Substitutions in a minibinder against a bacterial YARHG domain-containing protein

The target is a bacterial YARHG domain-containing protein, possibly a single domain of it: MNLVRWSYARRNTIRGYFDKFPNSTFYFRRIRNYFSLQSLDWHEEDPEVSPSDREEMQLLLNRTLGREKAYKNRRAINK

The starting design is a helical minibinder of 84 residues: GKKKKKKKASKAAAKAQQREFQRQFTREEQQEFRESAQEDHQERLQEILQAARQGSPAAVAAALRELQEDMQEDQRTLELMQQQ

Folding the sequences together gives this model.
């Protein structure tokens, strides 16, 4: 899937949109040096959001923001 | 309606999906969220105190209101993570 667009909703919260979920909105909160999916406004016409979809969305957003290394490093510690 | 009334089943599935997502937060992720949010709020408070020294009462009041709203939202999010 691909990140279509993003914008800041609040100081430390990003609103993201993905082509796999065209009717849904995803909210990412900054956790120190990376962004983590915090909540979602899921639309019933969109596919279900799996755990792998969550990981992919977080990877895509953090990559776009230049935080991919921080994200991957933190995920490795939390495994 | 029958089993094929997918719109009603889809609404229940939407609710279930949000609950399932919220259940996926580990205790480590909850703690990291809590600590990071606390750091953000402290940093913001210091910025507001510094602005207050520069004599903009209206700007300070607006910033404090925004900080309060941020703290309430972060607290609500943490509560949702812990209910699962």
């Amino acid at each position: 899937m691909n990140l279509v667009r993003w914008s800041y909703a609040r100081r430390n919260t990003i609103r993201g949109y993905f082509d796999k979920f065209p009717n849904s909105t995803f909210y990412f909160r900054r956790i120190r040096n990376y962004f983590s999916l915090q909540s979602l406004d899921w639309h019933e016409e969109d596919p279900e959001v799996s755990p792998s979809d969550r990981e992919e969305m977080q990877l895509l957003l953090n990559r776009t923001l230049g935080r991919e290394k921080a994200y991957k490093n933190r995920r490795a510690i939390n495994k | 309606g029958k089993k094929k009334k997918k719109k009603k089943a889809s609404k229940a599935a939407a609710k279930a999906q949000q609950r399932e997502f919220q259940r996926q937060f580990t205790r480590e992720e909850q703690q990291e969220f809590r600590e990071s949010a606390q750091e953000d709020h402290q940093e913001r408070l210091q910025e507001i105190l510094q602005a207050a020294r520069q004599g903009s009462p209206a700007a300070v009041a607006a910033a404090l209101r925004e900080l309060q709203e941020d703290m309430q939202e972060d607290q609500r999010t943490l509560e949702l993570m812990q209910q699962q």

The site is rich in arginine. Binder helices 2 and 3 face the target's R10, R11, R29, R30 and R32, along with I31 and Y34, and helix 2 also reaches R74 and R75. Helix 1 lies along the target strand from L37 to L40, then W42 and the acidic loop after it. All structures and binding effects described here are computed, and none has been measured.

The variant S10A/S36K/D74Y lowers predicted affinity sharply relative to the starting design. It has no reliable pose, so only the old contacts offer clues. Binder S10 touched target E44, S36 hydrogen-bonded to the backbone of target R32, and D74 formed a salt bridge with target R29. Adding a lysine and removing an acid probably both suit this positive surface poorly.

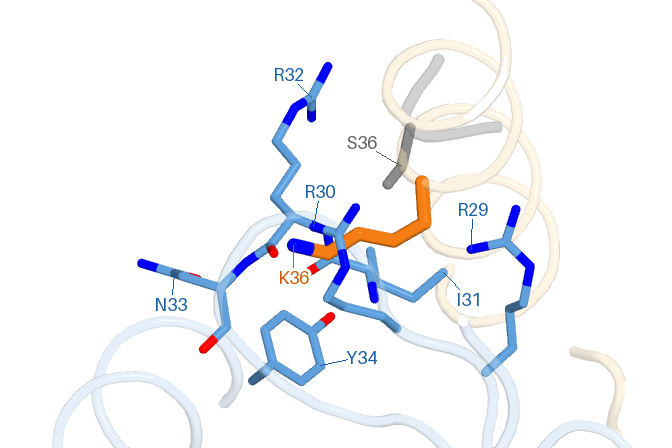
S36K is laid onto the earlier pose near target residues R29 to Y34, with the old side chain gray, the new one orange and the target's residues blue. Only one of the repeated predictions is pictured each time, with dashes for its possible hydrogen bonds; the discussion ignores those that don't recur across predictions.

With F33V/D70M, predicted affinity falls, and the pose is again uncertain. F33 in helix 2 rested against target R29 and I31, while D70 in helix 3 paired with target R10. Valine offers less surface and methionine has no charge, so either could be responsible.

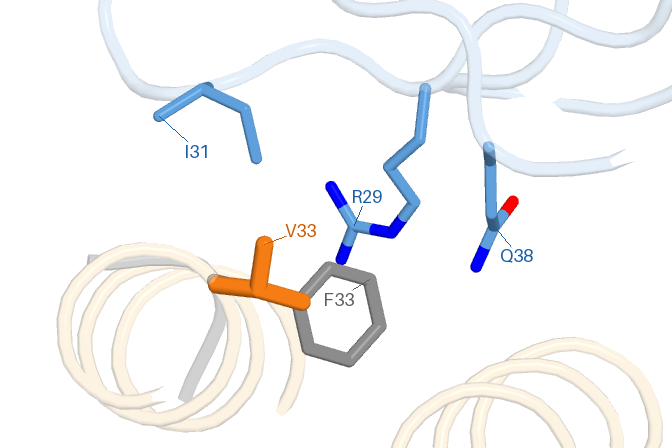
F33V is shown with target R29, I31 and Q38.

S36A/D40G/E73K brings a large fall in predicted affinity. The placement of this variant is unresolved, but alanine lacks the hydroxyl of S36, and glycine cannot replace the salt bridges from D40 to target R29 and R30. Glycine also tends to weaken helices, and E73K puts a positive charge where the binder touched target R10.

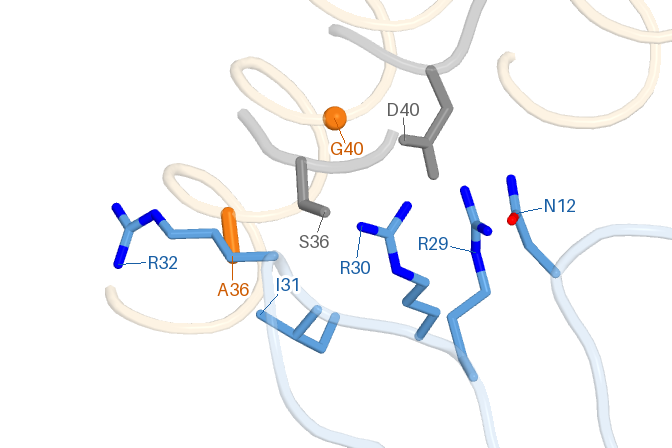
S36A and D40G are shown with target N12 and R29 to R32.

Predicted affinity also drops steeply for E32R/D40N, which yields no dependable pose. Binder E32 lay against target I31, hydrogen-bonded to Y34 and paired with R74, where an arginine would be expected to meet repulsion. Asparagine keeps roughly the shape of D40 but loses the charge that suits target R29 and R30.

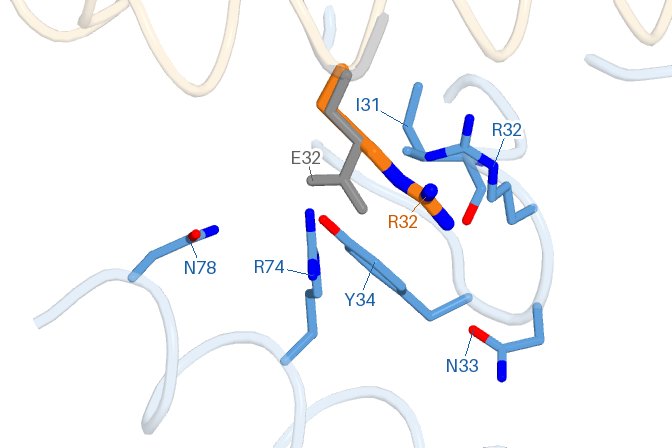
E32R is laid onto the earlier pose among target I31 to Y34, R74 and N78.

For Q24M/F33V/A63G, predicted affinity rises, making this the best design so far. Q24 in helix 1 only grazed the target, whereas the flexible, nonpolar methionine settles against target S50, P51 and R54, a plausible source of the gain. V33 keeps contact with target I31, and G63 makes no lasting contact. Since F33V is tolerated here, D70M becomes the likelier cause of the earlier fall.

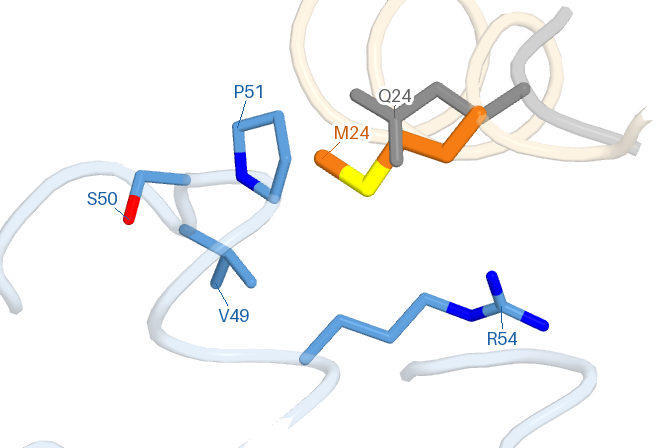
Q24M is shown with target V49, S50, P51 and R54.

Built on that design, Q17L/E35Q/S36I lowers predicted affinity sharply. Leucine in helix 1 touches target L40 and W42 but cannot make the hydrogen bond from Q17 to the backbone of target V49. Q35 gives up a salt bridge to target R32, and I36 loses the bond to that residue's backbone. The nonpolar contacts apparently do not repay the polar ones lost.

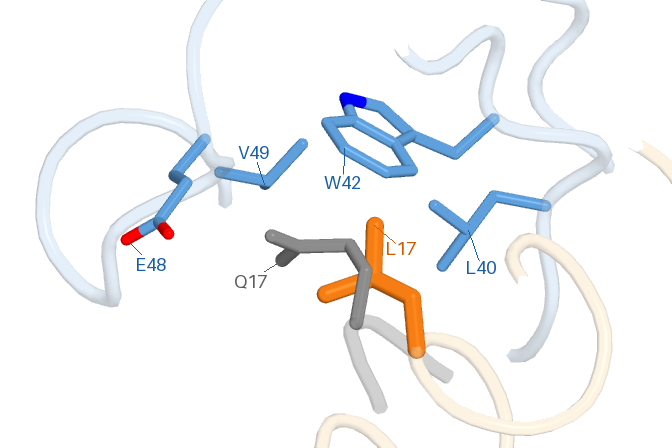
Q17L is shown with target L40, W42, E48 and V49.

K7S/S10G raises predicted affinity and is carried forward. K7, in the binder's N-terminal loop, had no stable partner, but serine hydrogen-bonds to target E44, as does the backbone of G10. Binder K4 also gains contact with target H43 and a salt bridge to E45. The smaller residues may let this end of the binder approach the acidic loop more closely.

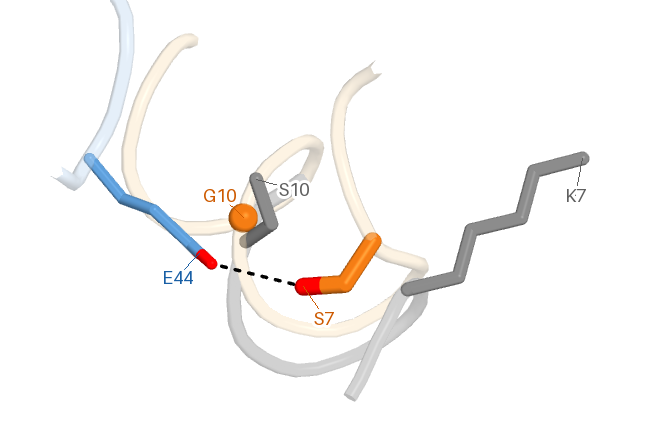
S10G and K7S are shown with target E44.

Predicted affinity falls with K5A/S36A/D40Q. The backbone of A5 gains a hydrogen bond to target H43, but A36 loses the one to the backbone of target R32. Q40 still hydrogen-bonds to target R29 and the R30 backbone, though without the salt bridges of aspartate, and binder E32 loses its pairing with target R74. Neutral hydrogen bonds seem a poor replacement for charge here.

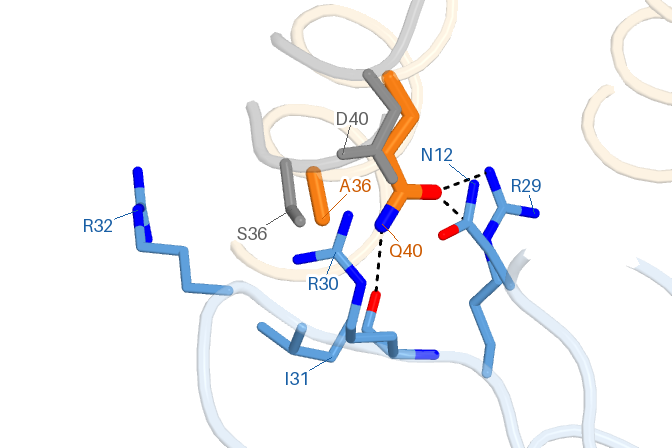
D40Q and S36A are shown with target N12 and R29 to R32.

Q42R/R44F/T77N gives a rise in predicted affinity and becomes the best design so far. Binder R44 in helix 2 sat close to target R11, one positive charge beside another. Phenylalanine keeps the contact without the repulsion, and aromatic rings generally sit well against arginine. This is the likeliest explanation, since R42 has no regular target partner and N77 trades contact with target Q38 for a faint touch on S39.

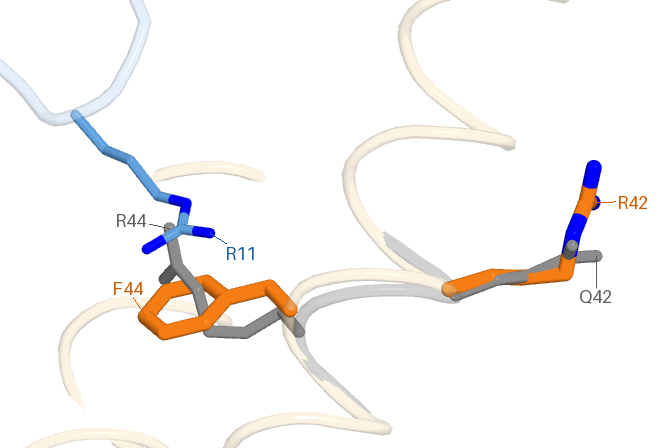
R44F and Q42R are shown with target R11.

F25I/E29Q sends predicted affinity far down. In the loop after helix 1, residue 25 shifts its contact from target Q38 to L37. Binder E29 formed salt bridges with target R54 and R75, whereas glutamine hydrogen-bonds to target S36 and the L37 backbone. Losing an acid between arginines is probably costly, although several contacts elsewhere disappear too.

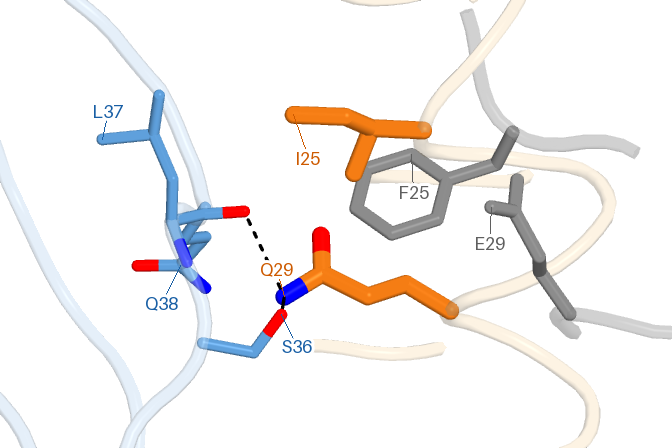
E29Q and F25I are shown with target S36, L37 and Q38, with the old binder laid onto the new pose.

With K3E/K4Y/K5L, predicted affinity falls. In the best design so far, binder K3 pairs with target D41, K4 pairs with E45, and the K5 backbone bonds to H43. None of the replacements holds on to the target, and binder K6 and S7 lose their contacts as well. This acidic part of the target appears to favor a positively charged binder loop.

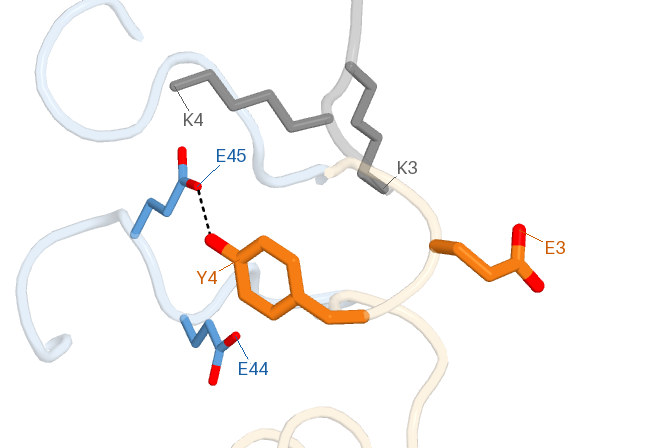
K4Y and K3E are shown with target E44 and E45, with the old binder laid onto the new pose.

A14Y/F25V/E69R leaves predicted affinity about the same and is not kept. Tyrosine in helix 1 reaches target D41 and W42, where alanine made only slight contact. However, V25 largely withdraws from target Q38, and R69 loses the salt bridge that glutamate made with target R10. Gains and losses may cancel.

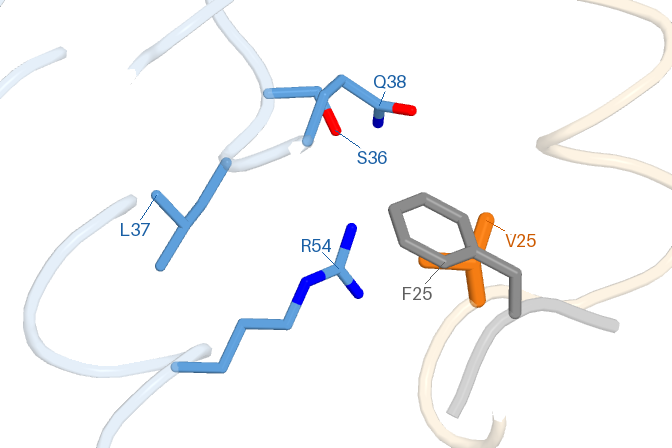
F25V is shown with target S36, L37, Q38 and R54.

A steep fall in predicted affinity follows E32L/E35Y, and the variant cannot be placed with confidence. Binder E32 had hydrogen bonds to target Y34 and N78 and a salt bridge to R74, while E35 paired with target R32. Leucine can make none of these bonds, and tyrosine lacks the charge, which again suggests that helix 2 depends on its acids.

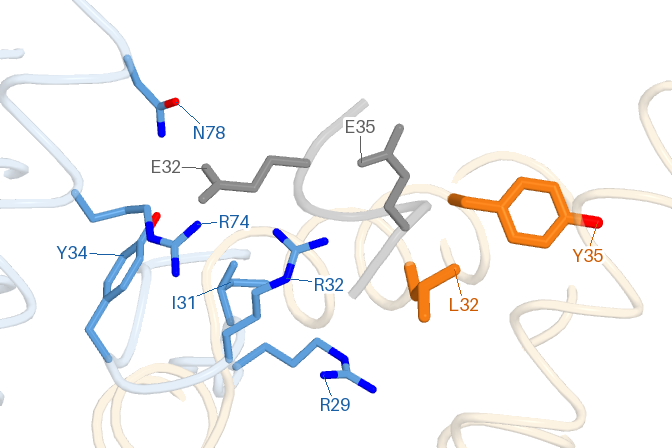
E32L and E35Y are laid onto the earlier pose near target R29, I31, R32, Y34, R74 and N78.

F25L/D74N also lowers predicted affinity by a wide margin. Leucine only brushes target Q38, on which phenylalanine rested, and N74 loses the salt bridge to target R29. Binder D70 switches from target R10 to R29, seemingly without making up the loss. Because a smaller residue at 25 was tolerated in A14Y/F25V/E69R, suspicion leans toward D74N, though neither substitution is tested alone.

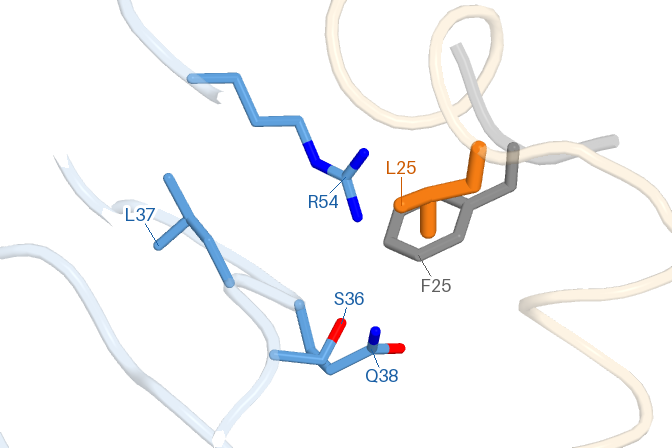
F25L is shown with target S36, L37, Q38 and R54.

For G10S/Q17R, predicted affinity falls sharply. S10 hardly touches target E44, much like glycine in this comparison, while R17 stays against target W42 and gains a salt bridge to E48. These local contacts do not explain the fall. Binder K3 and K4 lose contacts with target T25, D41 and H43, so the N-terminal loop may be displaced.

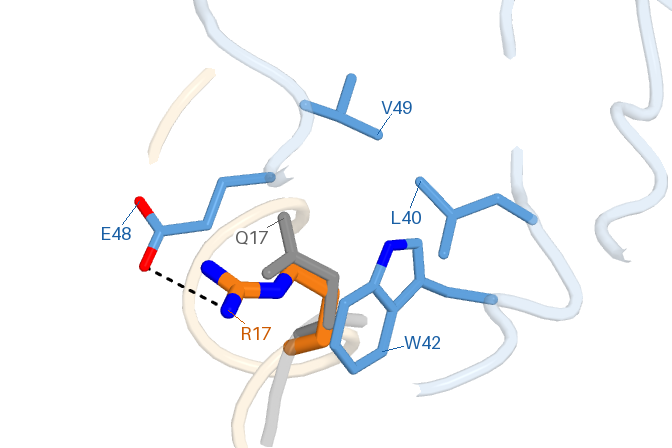
Q17R is shown with target L40, W42, E48 and V49.

Predicted affinity drops heavily with F21Q/V33L/E66H, and no trustworthy pose emerges. The ring of F21 in helix 1 covered target L37 to L40 and R54, a broad patch that polar glutamine is unlikely to fill as well. V33 touched target I31 and Q38, and E66 only skimmed target R10 and R11. F21Q is the leading suspect, since position 33 has already accommodated both large and small nonpolar residues.

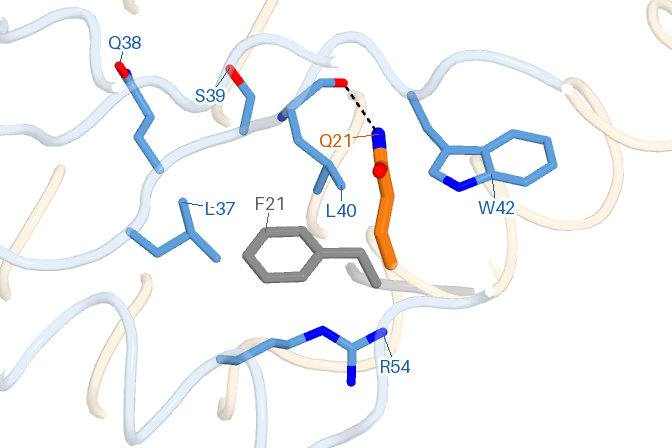
F21Q is shown with target L37 to L40, W42 and R54.

Q22F/E73I raises predicted affinity and becomes the best design so far. F22 loses the glutamine's hydrogen bond to the backbone of target Q38 and makes little contact, while I73 lies against target R10 as glutamate did. The substituted residues thus offer no clear explanation. The benefit may be indirect, as binder Q17 regains its bond to the target V49 backbone and F25 regains contact with target R54.

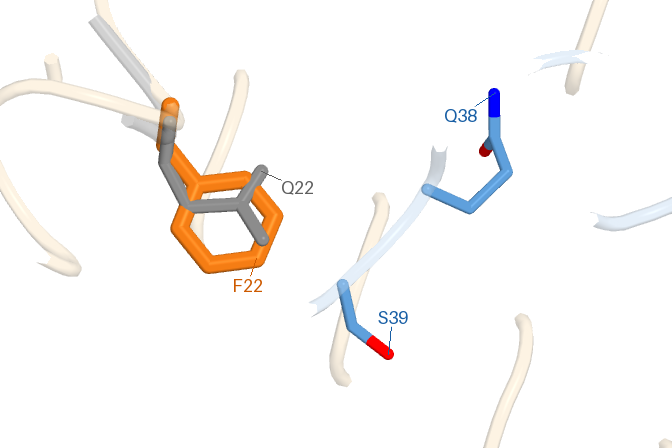
Q22F is shown with target Q38 and S39.

G10F/Q17L causes a large fall in predicted affinity. F10 touches target E44 but loses the backbone hydrogen bond that glycine made. L17 contacts target L40, W42 and E48, again at the cost of the bond to V49. Binder K4 and K6 lose their salt bridges to target E45 and D41, suggesting that bulk at position 10 may push the loop away.

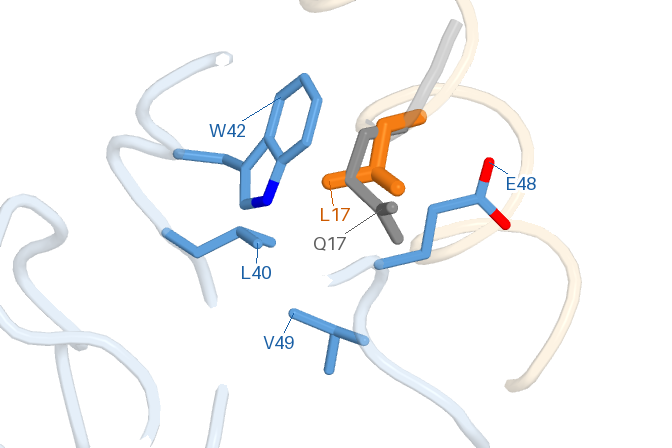
Q17L is shown with target L40, W42, E48 and V49.

The best design overall carries K7S/S10G/Q22F/Q24M/F33V/Q42R/R44F/A63G/E73I/T77N. Its predicted affinity is far above that of the starting design, and its interface is modelled with confidence: GKKKKKSKAGKAAAKAQQREFFRMFTREEQQEVRESAQEDHREFLQEILQAARQGSPAAVAAGLRELQEDMQIDQRNLELMQQQ

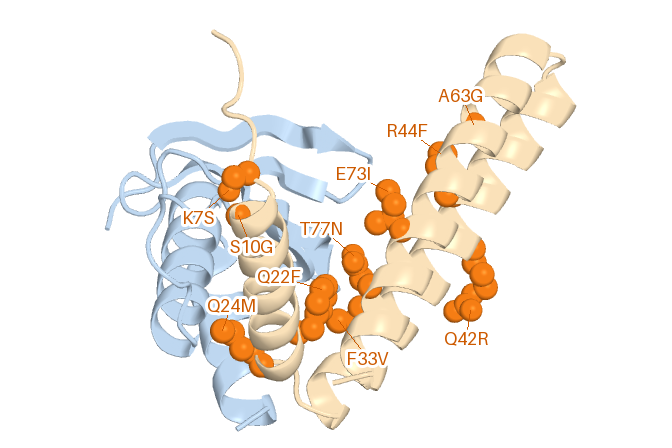
The whole final complex is shown with the target pale blue, the binder pale orange and the side chains that differ from the start as orange spheres.

The predictions favor a binder that matches the target's charge region by region. Facing the arginines, they favor acids: binder E29 for target R54 and R75, E32 for R74, E35 for R32, D40 for R29 and R30, D70 for R10, and D74 for R29. Between these, small polar S36 bonds to the backbone of target R32. Facing target D41 to E45, they favor lysines in the binder's N-terminal loop, followed by the small residues S7 and G10.

Nonpolar side chains are favored at binder F21 on the target's L37 to L40 strand, M24 beside P51, V33 on I31, and F44 against R11, with I73 accepted against R10. Position 17 does best as glutamine, which can reach the backbone of target V49.

The predictions argue against neutralizing or reversing the central acids, replacing S36 or Q17, making position 21 polar, adding bulk at position 10, or stripping the N-terminal lysines. Because every variant combines substitutions, each preference for a single position remains an inference.